# Editing a minibinder against a NIPSNAP protein

The target was a NIPSNAP protein from Roseobacteraceae.

Target sequence: MISCTVRYEIDPDKLPEFEIYAKAWLHLVVKLGGIHHGYHMPHEGPNDIAYCHFSFASLADYEAYRAKMWDDPECLRAYEHAKATKCIRRYDRSFTKPMFNGATVDELGL

Starting binder: SMSREELREGILRFARKRGYSEASAEEFADALTGKEPDIKKLFVFAAEAALAPEDQELSRGAEELVEELQ

The predicted pose of the binder on its target:
Amino acid sequence: MISCTVRYEIDPDKLPEFEIYAKAWLHLVVKLGGIHHGYHMPHEGPNDIAYCHFSFASLADYEAYRAKMWDDPECLRAYEHAKATKCIRRYDRSFTKPMFNGATVDELGL
Amino acid sequence: SMSREELREGILRFARKRGYSEASAEEFADALTGKEPDIKKLFVFAAEAALAPEDQELSRGAEELVEELQ
């Protein structure tokens, strides 16, 4: 299993616009074969940093997801929405491997 | 404005930064800037690239290529 964390620098005056983008990707990641773990909005600390997390069974499955998104008009609309509104100022992706392949406490017998 | 080759090299860097293998990055770059560029993929690439300040020139280069192909 491979996990992706996206760190967003958002425009805090455009939070509704970012929420539209986030709702789209909550659906689209799942539609295209991933598991979405959700968005985390700022509460205390910087007012303009958000995170999301999603996973695929492998890096190859992540690459297959990217290939599918290039042909998906809903993905294009999501990106065009963010471009037009400028709700996202910058973003970064990181790839990590979940410890114990993402096993739950019950699966580990803890 | 970017040459086709400069755009291709920028797309390779873009793909590697987003976790593509070297082979997948080259396949993606060829799909966008090769002999028969995929206009649909170029639109999506330009829109995603526009979201990051460091990729603004790539986004513009992709949009210019789309205009040339239409």

All structures and binding changes described here were computational predictions, not experimental observations.

## Mutant 1: E48F

In the binder's third helix, E48 formed salt bridges with target R66 and R93, packed against Y79 and hydrogen-bonded to Y91. Replacing it with phenylalanine pushed predicted binding downward, so the starting design remained the running best. The mutant could not be placed on the target with confidence. A neutral ring presumably could not replace a carboxylate beside the arginines.

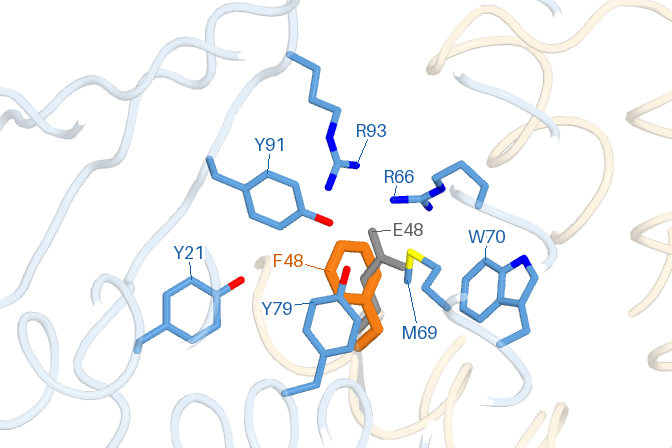
E48F laid onto the earlier pose, with the old side chain gray, the new one orange and target residues, including R66, Y79 and R93, blue. Throughout, dashed lines are the polar contacts of just the one model drawn; the text follows the consensus of the predictions, so the two can differ.

## Mutant 2: A47I

Next door, binder A47 rested against target Y79. With isoleucine introduced, the predicted verdict was weaker binding, and the edit was dropped. No reliable pose emerged, so the reason could only be guessed: a bulky, branched side chain may not have fitted where a methyl group let the helix lie close.

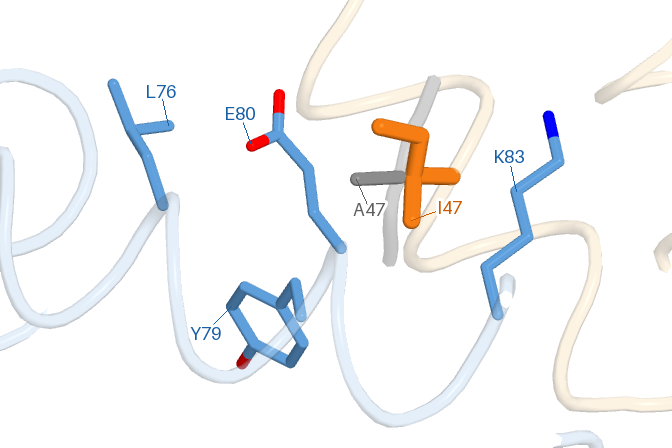
A47I beside target L76, Y79, E80 and K83.

## Mutant 3: F28L

F28, in the binder's second helix, packed against target W70. With leucine there, binding was expected to increase, and this mutant became the running best. L28 still touched W70, while binder F14 gained contact with W70 and binder F43 with target L76. The smaller hydrophobic side chain may have let its neighbors settle onto the target.

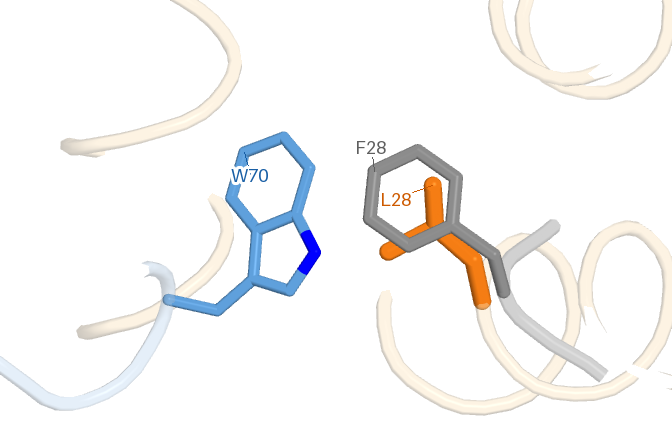
F28L beside target W70.

## Mutant 4: R18N

R18, in the binder's first helix, made a backbone hydrogen bond to target Y62 and a hydrogen bond to Y91, and lay near target R66 and R93. Asparagine pushed predicted binding sharply upward, and R18N was carried forward with F28L.

N18 kept the bond to Y62 and now both hydrogen-bonded to R93 and packed against it, although binder F14 left target W70. The likely gain came from exchanging repulsion between positive charges for a neutral amide able to partner an arginine.

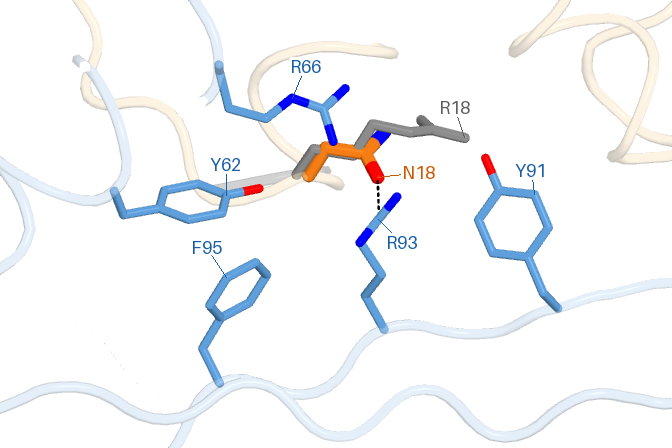
R18N among target Y62, R66, Y91, R93 and F95.

## Mutant 5: K41R

Binder K41, in the third helix, lay against target W70 and formed a salt bridge with D71. When arginine was introduced, the computed verdict was impaired binding, so lysine stayed. R41 made the same contacts, which left the decline unexplained.

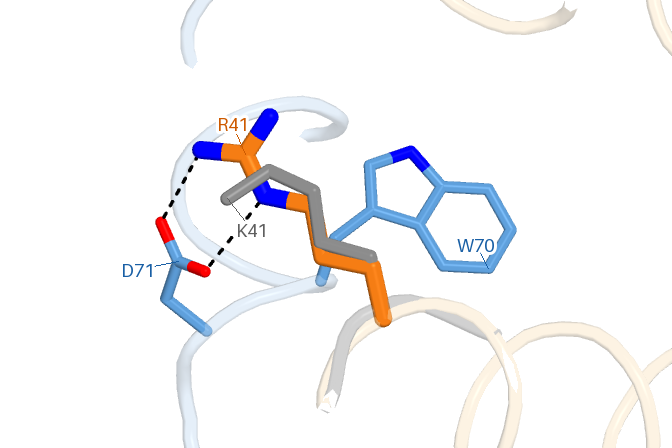
K41R beside target W70 and D71.

## Mutant 6: L51V

Near the end of that helix, binder L51 nestled among target Y21, Y79, A82, K83 and Y91. The valine mutant was expected to bind far more weakly than the running best and was set aside. V51 reached target I88 but lost Y21 and K83, and binder V44 came away from target L76 and Y79. The shorter side chain probably loosened the packing more than gains elsewhere, including a salt bridge from binder K40 to target D71, could repay.

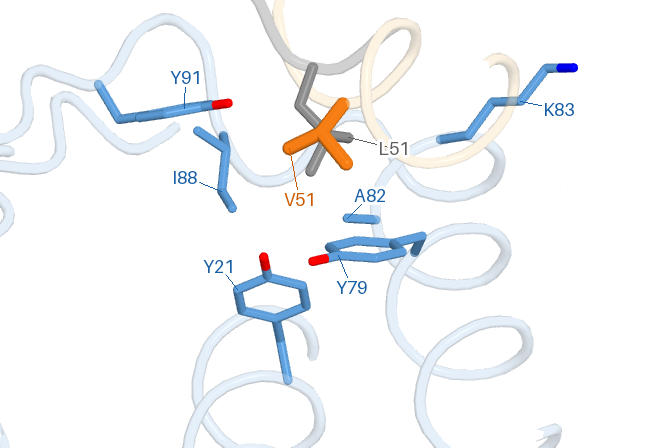
L51V among target Y21, Y79, A82, K83, I88 and Y91.

## Mutant 7: E48L

In the running best, binder E48 paired with target R66 and R93 and leaned on Y79. Leucine drove predicted binding steeply downward and was not kept. The binder adopted a different pose, with L48 against target A24, H27 and L28. This suggested that the salt bridges had helped determine where the binder sat.

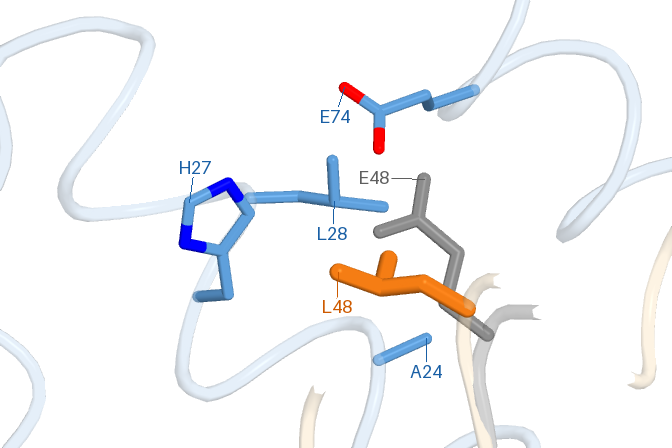
E48L with the old binder laid onto the new pose, near target A24, H27, L28 and E74.

## Mutant 8: L51F

This edit enlarged binder L51, which touched target Y21, Y79, A82, K83 and Y91, to phenylalanine. The predicted verdict was a large impairment, and leucine stayed. F51 traded Y21 for I88 and added a backbone-to-backbone hydrogen bond with target R90, while binder E48 gained a hydrogen bond to Y91. These contacts did not readily explain the loss, though the rigid ring may have fitted the site poorly.

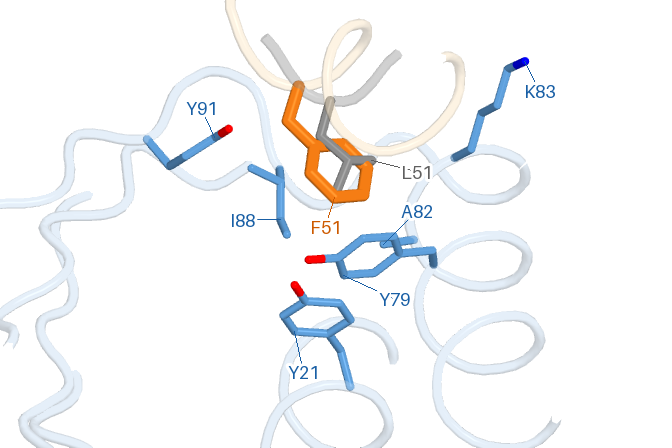
L51F among target Y21, Y79, A82, K83, I88 and Y91.

## Mutant 9: E48W

Tryptophan replaced binder E48, the partner of target R66, R93 and Y79. Binding was expected to fall far below that of the running best, and the edit was discarded. W48 packed against target R66, M69 and Y79 and hydrogen-bonded to Y91, but the salt bridges were gone. Binder K41 also lost its bridge to target D71, and binder F43 left L76. Added bulk apparently could not substitute for charge pairing.

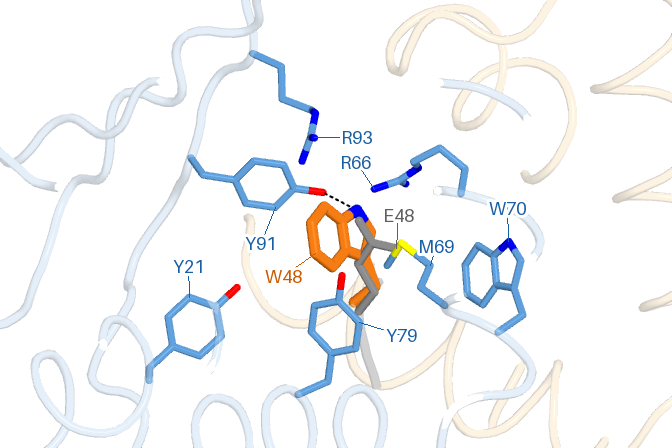
E48W near target R66, M69, Y79, Y91 and R93.

## Mutant 10: V44F

Binder V44, in the third helix, sat against target W70, L76 and Y79. Phenylalanine pushed modelled binding downward, so valine was retained. F44 kept those partners and added target M69 and C75. Among the shifts elsewhere, binder L32 reached W70 while binder L51 lost target Y21. The ring may have disturbed the fit farther along the helix, though the contacts gave no clear answer.

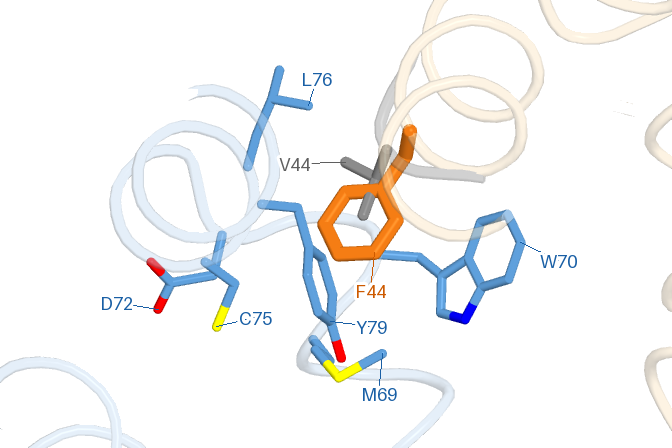
V44F near target M69, W70, C75, L76 and Y79.

## Mutant 11: P53Y

P53 began the binder's fourth helix and touched target R90. With tyrosine introduced, the prediction was weaker binding, and proline stayed. Y53 still touched R90, as binder A52 now did, and its backbone hydrogen-bonded to that of target R89. The contacts did not account for the decline, but proline's rigidity may have helped shape the start of the helix.

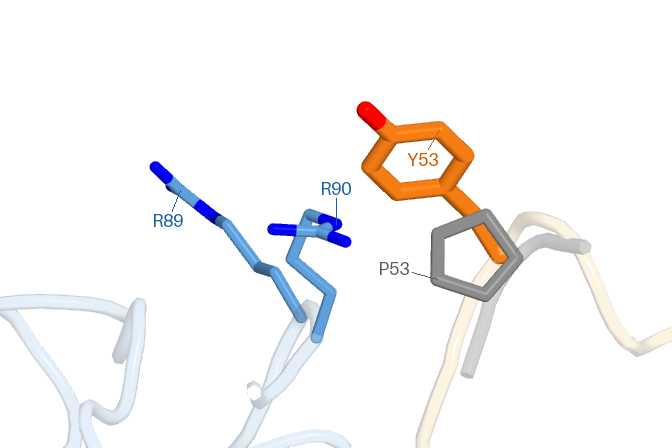
P53Y beside target R89 and R90.

## Mutant 12: Y20L

In the loop after the binder's first helix, Y20 lay against target R66 and hydrogen-bonded to W70. With leucine there, binding was expected to rise, and Y20L joined F28L and R18N in the running best. L20 packed against target E63, R66 and W70, although binder F45 lost contact with W70. A compact aliphatic side chain seemed to fit this surface well enough to outweigh the lost hydrogen bond.

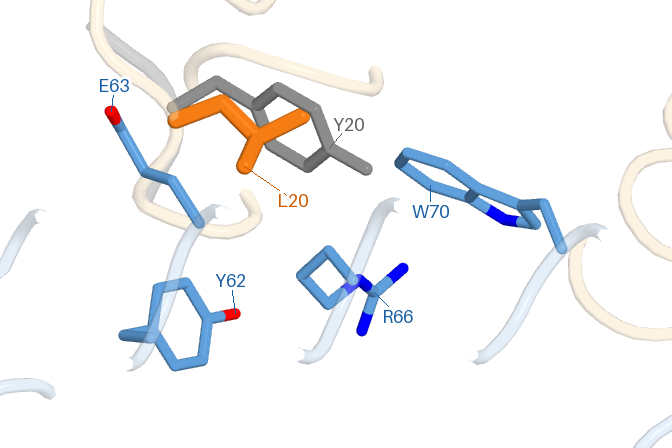
Y20L among target Y62, E63, R66 and W70.

## Mutant 13: A50E

Binder A50, in the third helix, rested on target K83. Glutamate sent predicted binding sharply downward and was rejected. E50 did form a salt bridge with K83, and some packing appeared elsewhere, but binder L51 lost K83, and binder L20 and K41 lost target W70. Accommodating the new charge pair probably cost more in established packing than it returned.

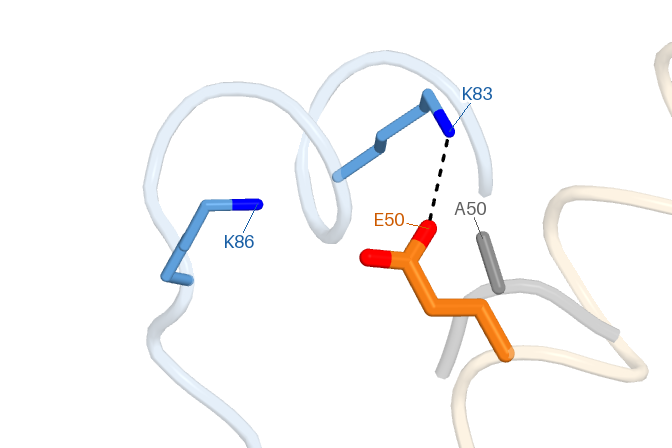
A50E beside target K83 and K86.

## Mutant 14: L20F

Binder L20, now against target E63, R66 and W70, was changed to phenylalanine. The computed verdict was much weaker binding, so leucine remained. F20 touched only R66, although binder F45 regained W70. Both aromatic residues had fared worse than leucine here, suggesting that shape mattered beyond hydrophobicity alone.

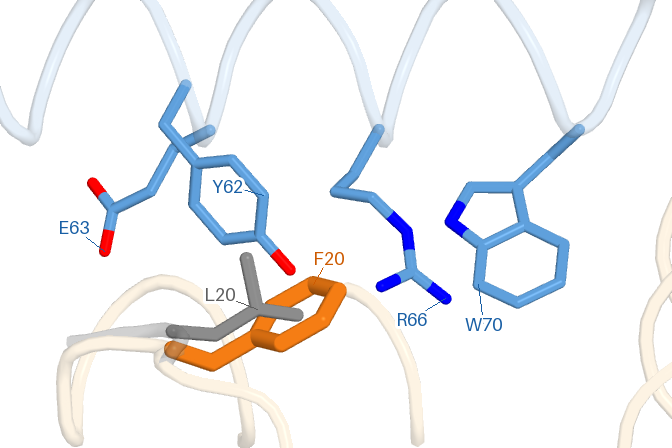
L20F among target Y62, E63, R66 and W70.

## Mutant 15: L51G

Glycine removed the side chain of binder L51, which lay against target Y79, A82, K83 and Y91. Binding was expected to drop greatly relative to the running best, and the edit was abandoned. No dependable bound arrangement was found. Glycine likely left the hydrophobic site empty and may also have loosened the helix.

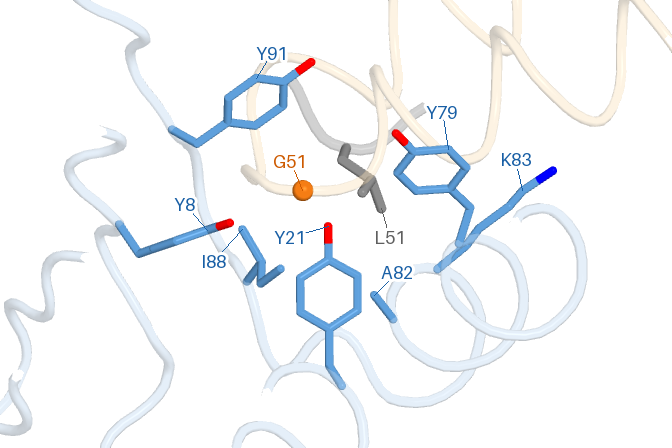
L51G laid onto the earlier pose, near target Y21, Y79, A82, K83 and Y91.

## Mutant 16: E36R

Binder E36 sat in the loop before the third helix and had no lasting contact with the target. Reversing its charge with arginine left predicted binding about level, and the running best was unchanged. R36 found no stable partner either, which probably explained the indifference.

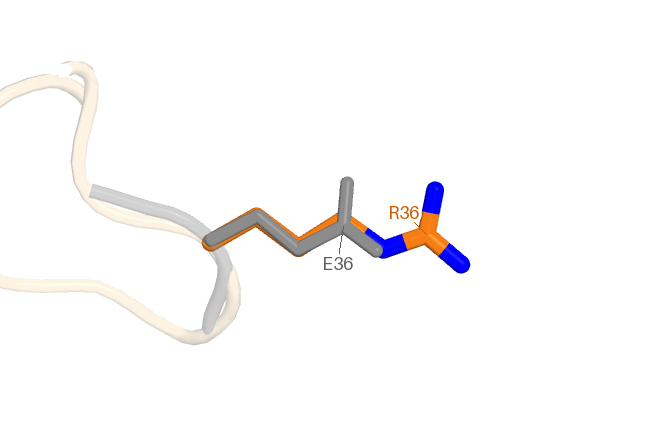
E36R, with no target residue near enough to be drawn.

## Mutant 17: L51E

Glutamate replaced binder L51 amid target Y79, A82, K83 and Y91. The predicted verdict was severely impaired binding, and leucine was kept. The model could not settle on a convincing pose. Even with K83 nearby, stripping water from a carboxylate to put it in a largely nonpolar site was probably too costly.

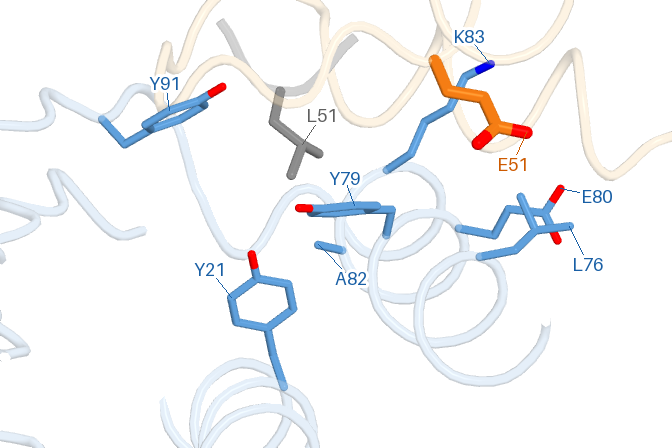
L51E laid onto the earlier pose, near target Y21, Y79, A82, K83 and Y91.

## Mutant 18: A52N

Binder A52 linked the third and fourth helices and touched target Y91. With asparagine there, binding was expected to increase, and A52N was added to the running best. N52 preserved the packing and hydrogen-bonded to the backbone of Y91. Its amide likely satisfied an available backbone group on that target strand without disturbing other contacts.

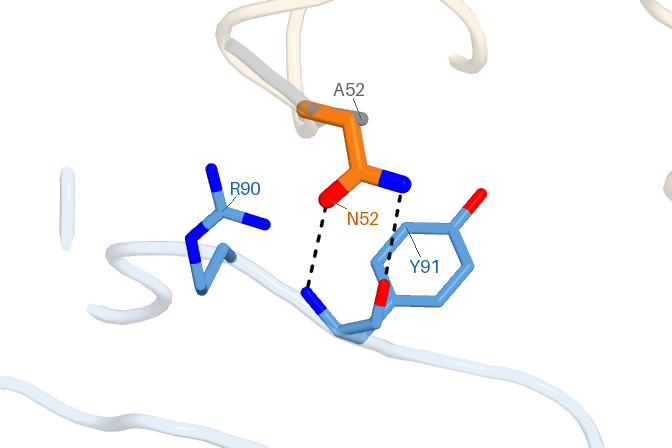
A52N beside target R90 and Y91.

## Mutant 19: E48I

Binder E48 still bridged target R66 and R93 and lay against Y79. Isoleucine pushed predicted binding far downward, so glutamate stayed. I48 packed against target W70 and Y79 without the salt bridges. Binder F45 gained W70, but binder L20 lost target Y62 and W70, and binder S24 no longer packed against target E63. As with the other replacements here, the missing negative charge was the likeliest cause.

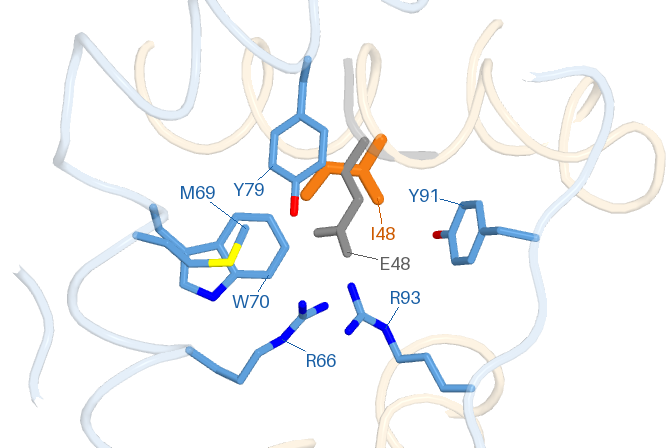
E48I near target R66, W70, Y79 and R93.

## The final design

The best design overall was mutant 18, which combined R18N, Y20L, F28L and A52N. It was predicted to bind far better than the start, and its interface was modelled with confidence.

Final binder: SMSREELREGILRFARKNGLSEASAEELADALTGKEPDIKKLFVFAAEAALNPEDQELSRGAEELVEELQ

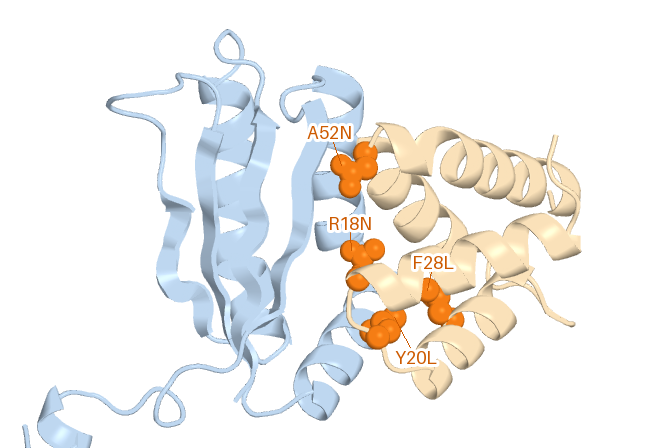
The final complex, with the target pale blue, the binder pale orange and the side chains that differ from the start as orange spheres.

## What this target wanted from a binder

The predictions favored a third helix anchored by a negative charge at binder position 48 and leucine at 51. E48 paired with target R66 and R93 and outperformed every hydrophobic replacement tried. L51 fitted among target Y21, Y79, A82, K83 and Y91, where smaller, aromatic and charged alternatives all fared far worse. Along the same helix, the model preferred compact V44, A47 and A50 to the larger residues tried, and lysine to arginine at 41, opposite target D71.

Around those anchors, the predictions favored a neutral amide at binder position 18 beside target R93, and leucines at 20 and 28 against target W70. They also favored asparagine at 52, reaching the backbone of target Y91, followed by proline at 53 against target R90.

The choices to avoid were positive charge facing target R66 and R93, aromatic rings where aliphatic side chains already fitted, and new salt bridges bought at the expense of existing packing. Extra contacts alone did not reliably improve predicted binding, and matching the local charge and shape was the better guide.